Q: The target is a CheW-like domain-containing protein from Roseobacteraceae.

Target sequence: MHDTQTESRTANRVEIVCFTVEDQDFSIEISHVLEIRGWTSTTTLPHAPDFVVGMMNLRGTVLPVVDLSLRLGFGKTEPGKRHVIIIAQIDHKIIGFLVDAVSDIITVDEAEMQATPDVSSSRTQAFIRGVHSLDDKLVRAIDVREVLPREAPLSA

Starting nanobody: QVQLQESGGGLVQTGGSLRLSCKASGRNVKYFSLAWSRQAPGKQREFVASIYYKNRITYYSGSVKGRFTVSRDNAKETVYLQMNDLKPEDSAVYYCAASFMFVNDDDEDRPDYWGRGTQVTVSS

Modelled complex:
């Protein structure tokens, strides 16, 4: 007798982009990534959250750029020519993430992703959906939905 | 880790054509931007052309636009540079490059991996 709900799971492998922020390792699934490019200047937005650097124009598409360091609670980035913007699409939104560098594109098994270690004080943990254990380092998988600018309540 | 090996360089007369190939091997190289740069003796290395894997976006330096065509075959892990209407100014060592980032003619967009180059010489 065999379970009719059994699915063939020949591979649960996904490709991830590994990147750094303040010397710490993070990842985002490449399925969200439209483009990875070097820093370019932005147009400042009045009244945007402080972690929004500004708007950039990518071949006619205007999109916000998020300082991921500031968003994660590490502090504001001073953007320079060596910094990187990861342009991602989450649902219908296109957004740029300003990061320090991209280090690799690798294949991981999502079934082997570990839970985030229990840390009592890290605001960063709210933006992490799990951890990939890779050789001698841990890579924290970004929860792309949690890092987005949220709809602000009417409170001004 | 990505390894790049160029081939197809040689001697060609002005107005001629040449096709360069670059085998790009490594894990997940299909997700990389692949590019061509060149360096003439006594000059800085300069960007020539690039091709991004997603949406097949291409970019060309002004000096080669309209004469050169970059293409890639992910199944063969190879990027090509078709060079038409060659001029003596095109004589250089041509390098294949790979980057996590989209590569353009801004020299601050430095590729992560480089080949050893192939010589192109255009005679008058």
């Amino acid at each position: 007798m065999h379970d009719t709900q059994t699915e063939s799971r020949t591979a649960n492998r996904v490709e991830i982009v590994c990147f750094t922020v303040e010397d710490q390792d993070f990842s985002i699934e490449i399925s969200h990534v439209l483009e990875i490019r070097g820093w370019t200047s932005t147009t400042t937005l009045p009244h945007a959250p402080d972690f929004v650097v500004g708007m950039m124009n990518l071949r006619g598409t205007v999109l916000p750029v998020v300082d991921l360091s500031l968003r994660l609670g590490f502090g504001k980035t001073e953007p320079g020519k060596r910094h990187v913007i990861i342009i991602a699409q989450i649902d219908h939104k296109i957004i740029g993430f300003l990061v320090d560098a991209v280090s690799d594109i690798i294949t991981v098994d999502e079934a082997e992703m570990q839970a985030t270690p229990d840390v009592s004080s890290s605001r960063t943990q709210a933006f992490i959906r799990g951890v990939h254990s890779l050789d001698d380092k841990l890579v924290r998988a970004i929860d792309v939905r949690e890092v987005l600018p949220r709809e602000a309540p009417l409170s001004a | 880790q990505v390894q790049l090996q160029e081939s197809g360089g040689g001697l060609v007369q002005t107005g001629g054509s040449l096709r360069l190939s670059c085998k790009a091997s490594g894990r997940n190289v299909k997700y990389f931007s692949l590019a061509w740069s060149r360096q003439a003796p006594g000059k800085q290395r300069e960007f020539v052309a690039s091709i991004y894997y997603k949406n097949r976006i291409t970019y060309y330096s002004g000096s080669v636009k309209g004469r050169f065509t970059v293409s890639r075959d992910n199944a063969k892990e190879t990027v090509y540079l078709q060079m038409n209407d060659l001029k003596p100014e095109d004589s250089a060592v041509y390098y294949c490059a790979a980057s996590f980032m989209f590569v353009n003619d801004d020299d601050e967009d430095r590729p992560d991996y480089w080949g050893r180059g192939t010589q192109v010489t255009v005679s008058s």

A: All structures and binding effects here are computed, not measured.

Q: Numbering each chain sequentially, the first mutant is Y31R+M101I. Binder Tyr31, in CDR1, hydrogen-bonds to target Glu15 and touches Ile30 and Ile105. Binder Met101, in CDR3, rests against target Ile36, Arg37 and Val84. What does the pair do to binding?

A: It strengthens predicted binding and becomes the parent for further edits. Arg31 forms a salt bridge with target Glu15, and Ile101 keeps methionine's partners. The charge pairing may explain the gain, though neither edit is tested alone.

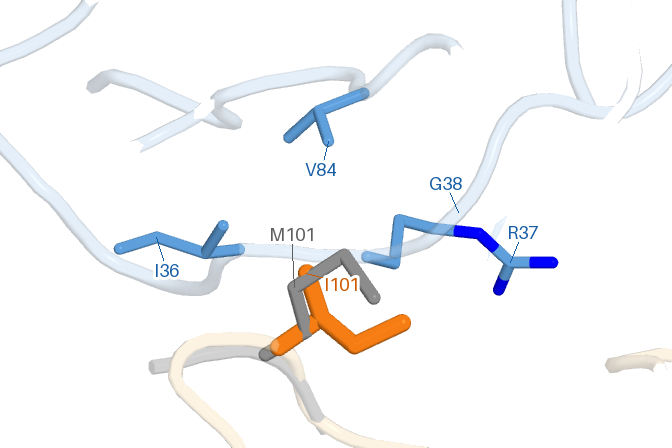
M101I beside target Ile36, Arg37 and Val84, with the old side chain gray, the new one orange and target residues blue. In every panel, a dashed line is a polar contact in that particular model; the text follows the consensus of the predictions, so the two can differ.

Q: R31L replaces that arginine, which pairs with target Glu15 and touches Ile105. How would you characterise its impact on the bound state?

A: The modelled bound state is greatly destabilised, so Arg31 stays. No reliable pose emerges. Unlike tyrosine or arginine, leucine offers the target's glutamate no polar partner, which probably matters.

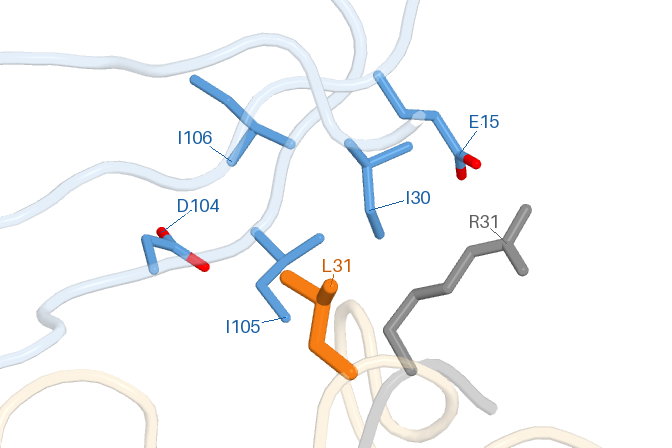
R31L overlaid on the parent's pose, near target Glu15, Ile30 and Ile105.

Q: Binder Tyr53, in CDR2, touches target Ile30, while binder Asp105, in CDR3, has no lasting contact. Is Y53W+D105E bad news for binding?

A: No, it is predicted to be very good news, and both edits carry forward. Trp53 still meets target Ile30, and Glu105 finds no steady partner. A larger ring may cover more nonpolar surface, but the contacts do not explain so large a gain.

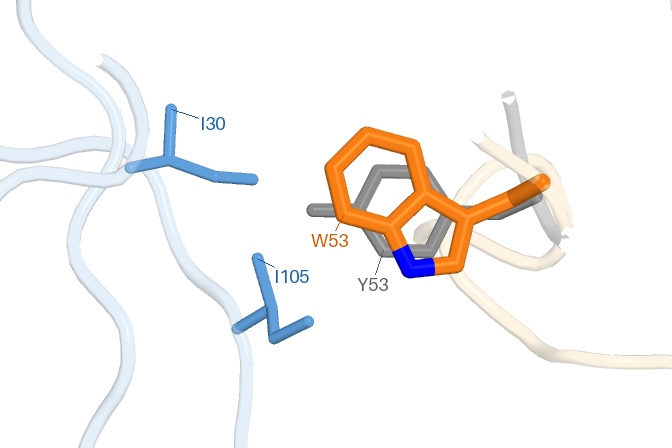
Y53W beside target Ile30 and Ile105.

Q: Binder Phe100, in CDR3, lies along the target strand from Val102 to Ile105. Is F100P worth synthesizing for tighter binding?

A: No, it is expected to bind far worse, and the parent stands. Proline reaches target Val102 and Ile105 but loses Ser103 and Asp104. It probably covers too little of the strand and may also constrain the loop.

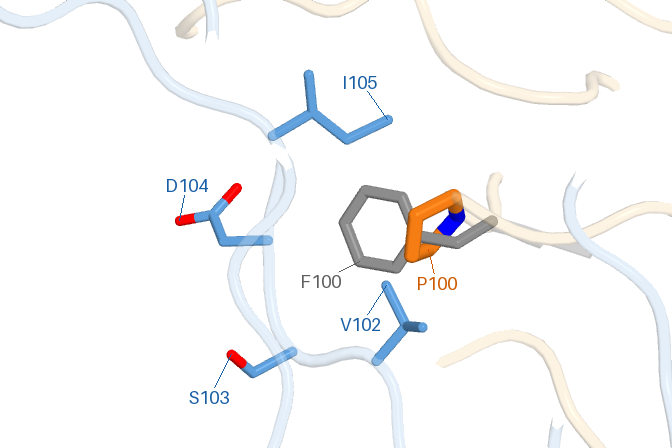
F100P against target Val102, Ser103, Asp104 and Ile105.

Q: Y52A+F100T+F102Y changes that same phenylalanine plus binder Tyr52 and Phe102, which both touch target Glu35 and hydrogen-bond to the Ile36 backbone. Is it going to bind worse?

A: Yes, far worse in the prediction, so it is dropped. Its placement is too uncertain to read contacts from. Shrinking two aromatic side chains plausibly removes needed packing, but no single edit can be blamed.

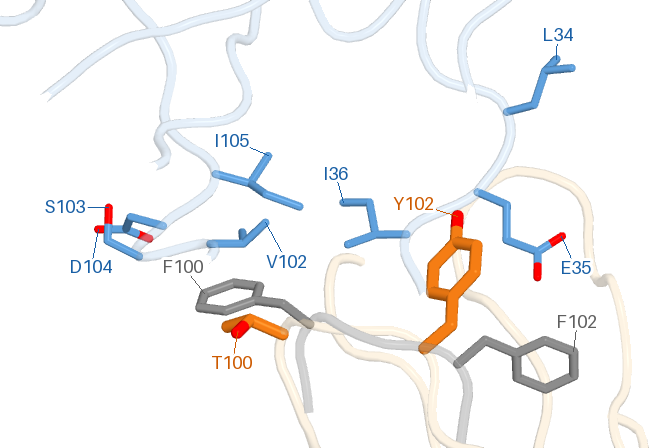
F102Y and F100T near target Glu35, Ile36 and Val102 through Ile105.

Q: Binder Arg27 pairs with target Asp104, binder Asn28 hydrogen-bonds to the target's Ile105 backbone, and binder Arg110 to its backbone at Lys81, Arg82 and His83. What does R27N+N28L+R110Y do to binding?

A: It sharply weakens predicted binding, and the parent is kept. There is no dependable pose, perhaps because several polar anchors are disturbed at once.

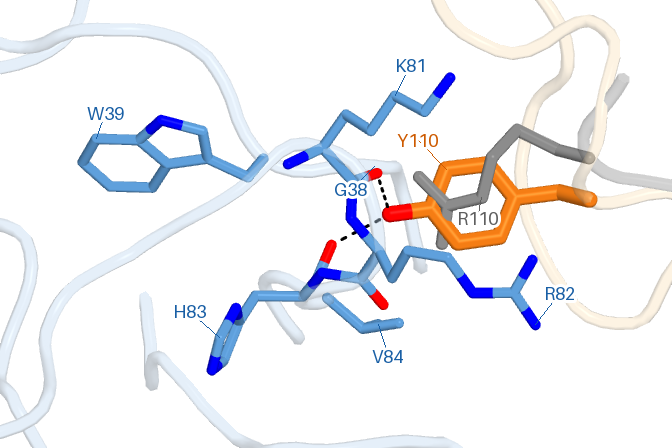
R110Y near target Lys81, Arg82 and His83.

Q: Binder Lys54, in CDR2, hydrogen-bonds to the target's Val33 backbone, and binder Phe100 covers target Val102 through Ile105. How does K54R+F100L affect the bound state?

A: Its computed stability is essentially unaltered, so the parent stays. Arg54 keeps the hydrogen bond and leans on target Val33 and Leu34, while Leu100 retains most of the strand contacts. A bulky aliphatic group seems tolerable there, unless the edits offset each other.

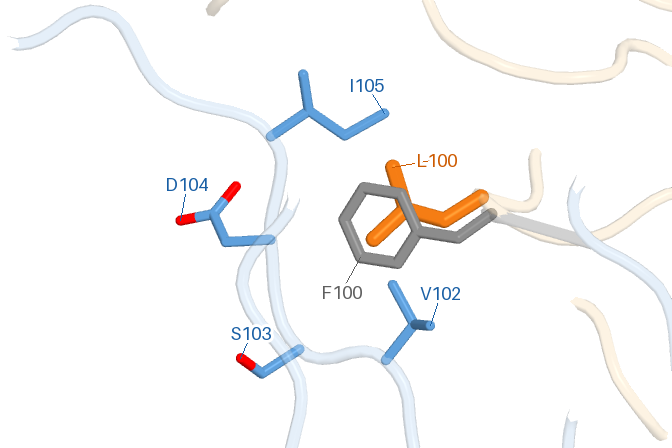
F100L against target Val102 through Ile105.

Q: Binder Arg31 pairs with target Glu15 and touches Ile30 and Ile105, and binder Trp53 also touches Ile30. Is R31K+W53Y bad news?

A: Yes, very bad news for predicted binding, and neither edit is kept. Lys31 preserves the salt bridge, but both new side chains contact target Ile105 without Ile30, and binder Asn28 loses its hydrogen bond. Charge pairing alone appears insufficient, and covering Ile30 may matter.

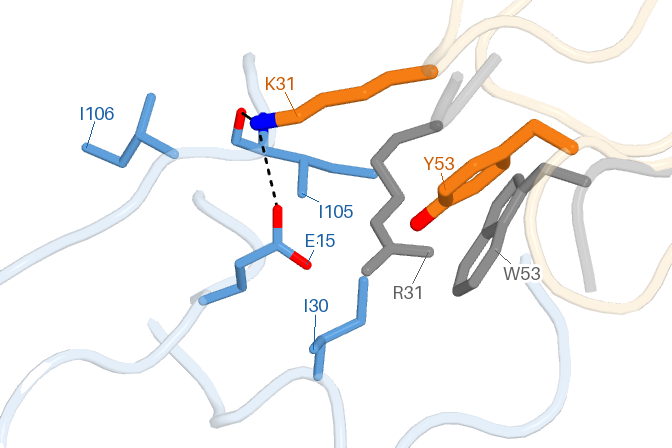
R31K and W53Y near target Glu15, Ile30 and Ile105.

Q: F100T+I101V shrinks binder Phe100, on the target's Val102 strand, and binder Ile101, against target Ile36, Arg37 and Val84. Is it worth making?

A: No, it is predicted to bind worse and is set aside. Val101 keeps the same partners, but Thr100 only grazes target Ile36 and Val102. Lost strand coverage is the likelier cause.

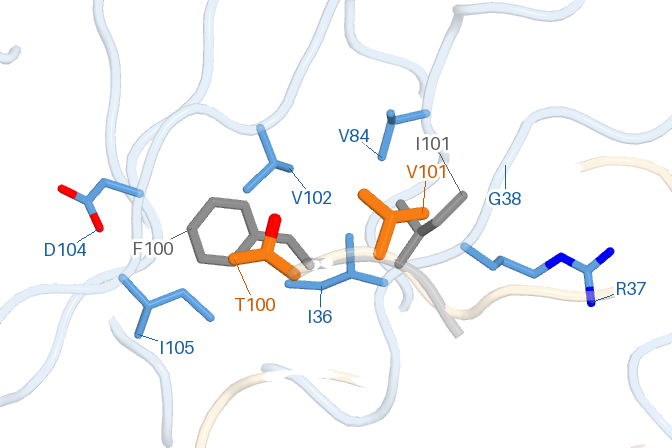
I101V and F100T near target Ile36, Arg37, Val84 and Val102.

Q: Binder Tyr52 touches target Glu35 and hydrogen-bonds to the Ile36 backbone. Is Y52F going to bind worse?

A: No, it is predicted to bind better, and it becomes the parent. Phe52 gives up the hydrogen bond but nestles against target Glu35 and Ile36, while binder Trp53 gains contact with target Ile105. Removing the hydroxyl may let both rings settle more favourably.

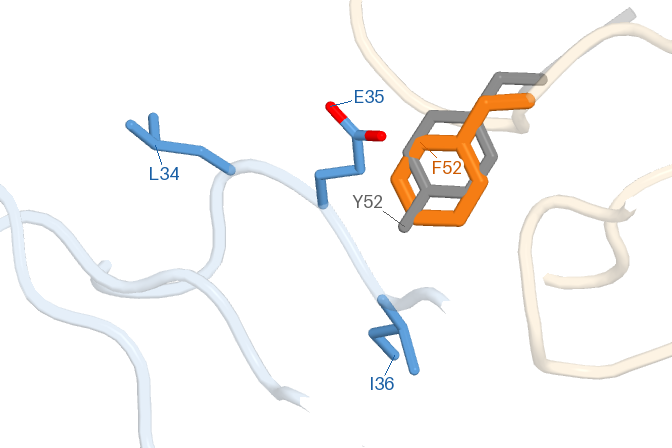
Y52F beside target Leu34, Glu35 and Ile36.

Q: In CDR3, binder Asp106 makes a backbone hydrogen bond to target Lys81, and binder Asp109 has no steady partner. What does D106G+D109G do to binding?

A: It weakens modelled binding, so both aspartates remain. Neither glycine holds a target contact. The lost bond or a floppier loop could be responsible.

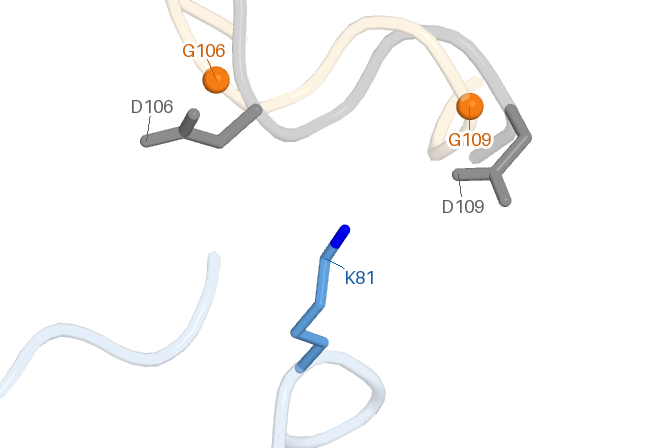
D106G and D109G with target Lys81.

Q: Binder Asn28 hydrogen-bonds to the target's Ile105 backbone, and binder Asn104 just brushes target Arg37. How would you characterise the impact of N28E+N104L?

A: The bound state is strongly destabilised in the prediction, and the parent stands. No trustworthy pose is available. Glutamate's side chain cannot donate asparagine's hydrogen bond and might repel nearby target acids, though the leucine could also contribute.

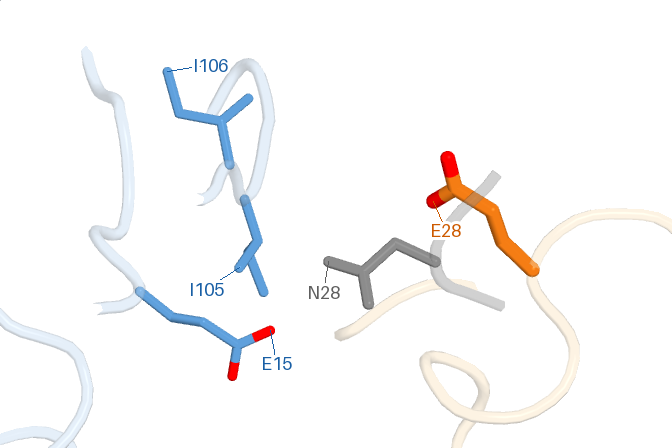
N28E near target Glu15, Ile105 and Ile106.

Q: Binder Arg27 pairs with target Asp104, while binder Phe52 and Phe102 both engage target Glu35 and Ile36. Is R27F+F52V+F102Y bad news?

A: Yes, predicted binding falls steeply, and the mutant is discarded. It has no well-defined placement, so losing the salt bridge and the Phe52 ring is only a plausible explanation.

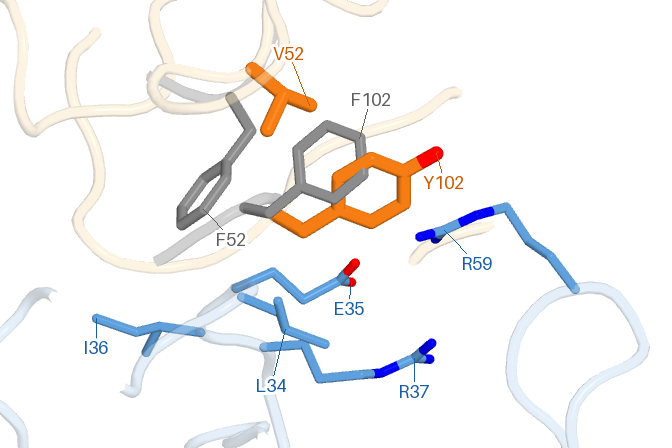
F102Y and F52V near target Glu35, Ile36 and Arg37.

Q: Binder Phe102 touches target Glu35 and bonds backbone to backbone with Ile36, and binder Asn104 skims target Arg37. Is F102Y+N104D worth synthesizing?

A: No, it is expected to bind far worse, so the parent remains. The binder's new Asp104 forms a salt bridge with target Arg37, while Tyr102 keeps the backbone bond but shifts from target Glu35 to Arg37. Tyrosine may fit poorly here, although it never appears alone. An added salt bridge evidently guarantees no gain.

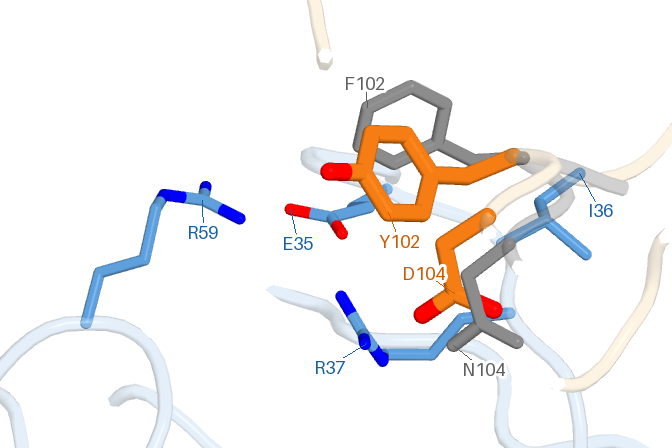
F102Y and N104D near target Glu35, Ile36 and Arg37.

Q: Binder Phe52 touches target Glu35 and Ile36, binder Trp53 spans target Ile30 and Ile105, and binder Asp109 has no stable contact. Is F52L+W53F+D109E going to bind worse?

A: Yes, far worse as modelled, and it is not kept. Leu52 loses target Ile36, Phe53 loses target Ile105, and binder Phe102 leaves target Glu35. The smaller CDR2 side chains probably cover this surface less well.

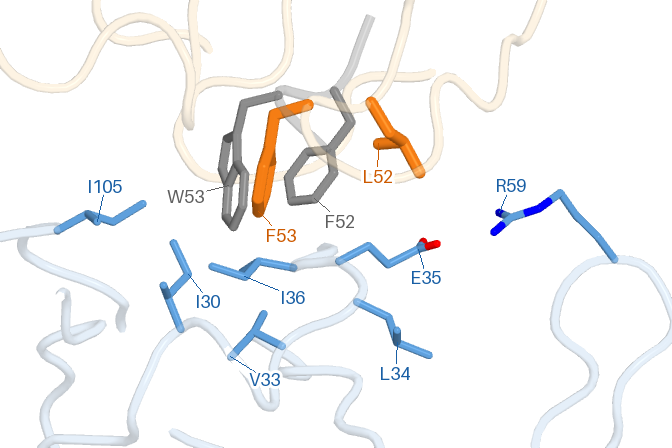
W53F and F52L near target Ile30, Glu35, Ile36 and Ile105.

Q: Binder Lys54 bonds to the target's Val33 backbone, binder Ile101 touches target Ile36, Arg37 and Val84, and binder Phe102 engages target Glu35 and Ile36. What does K54R+I101V+F102S do to binding?

A: It strengthens predicted binding, and all three edits are kept. Arg54 and Val101 preserve the earlier contacts. Ser102 does too, adding hydrogen bonds to target Glu35 and the Ile36 backbone. Binder Tyr59 now hydrogen-bonds to Glu35 as well, and binder Ile57 meets target Arg59. The small serine may make room for them, though its effect is not isolated.

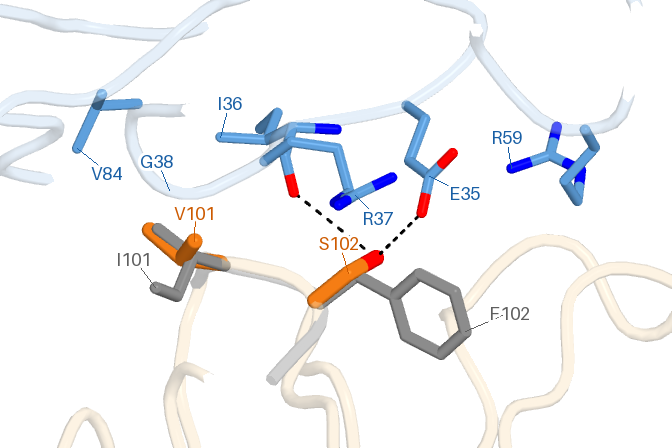
I101V and F102S near target Glu35, Ile36, Arg37, Arg59 and Val84.

Q: Which design is best overall?

A: That last mutant, which is predicted to bind far better than the start, with a confidently modelled interface. It carries Y31R+Y52F+Y53W+K54R+M101V+F102S+D105E.

Final sequence: QVQLQESGGGLVQTGGSLRLSCKASGRNVKRFSLAWSRQAPGKQREFVASIFWRNRITYYSGSVKGRFTVSRDNAKETVYLQMNDLKPEDSAVYYCAASFVSVNEDDEDRPDYWGRGTQVTVSS

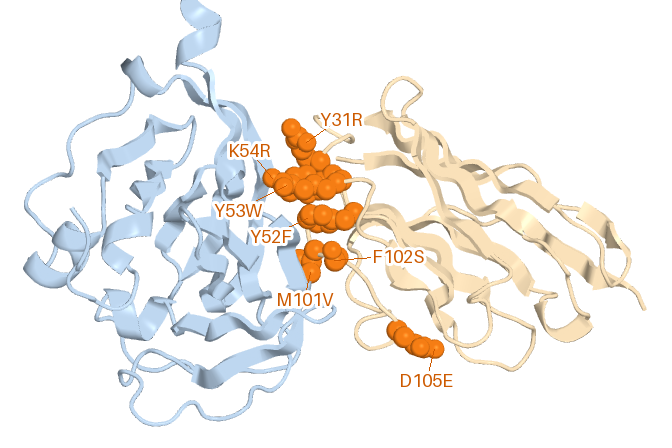
The final complex, with the target pale blue, the binder pale orange and side chains that differ from the start as orange spheres.

Q: What does this target want from a binder?

A: The predictions favour nonpolar coverage of two target strands, secured by polar contacts. Around target Ile30 and the Val102 to Ile105 strand, they favour binder Trp53, a bulky hydrophobe at binder position 100, and binder Arg31 reaching target Glu15. Along target Glu35 to Arg37, they favour binder Phe52, a branched hydrophobe at 101, and Ser102 hydrogen-bonding alongside Tyr59.

The binder's Arg27, Asn28, Arg110 and a basic residue at 54 supply further anchors, mostly to target backbone. The predictions argue directly against leucine at binder position 31 and proline at 100. Less certainly, since those edits come in combination, they disfavour shrinking the rings at 52 and 53, threonine at 100, tyrosine at 102, glycines at 106 and 109, and stripping away the polar anchors.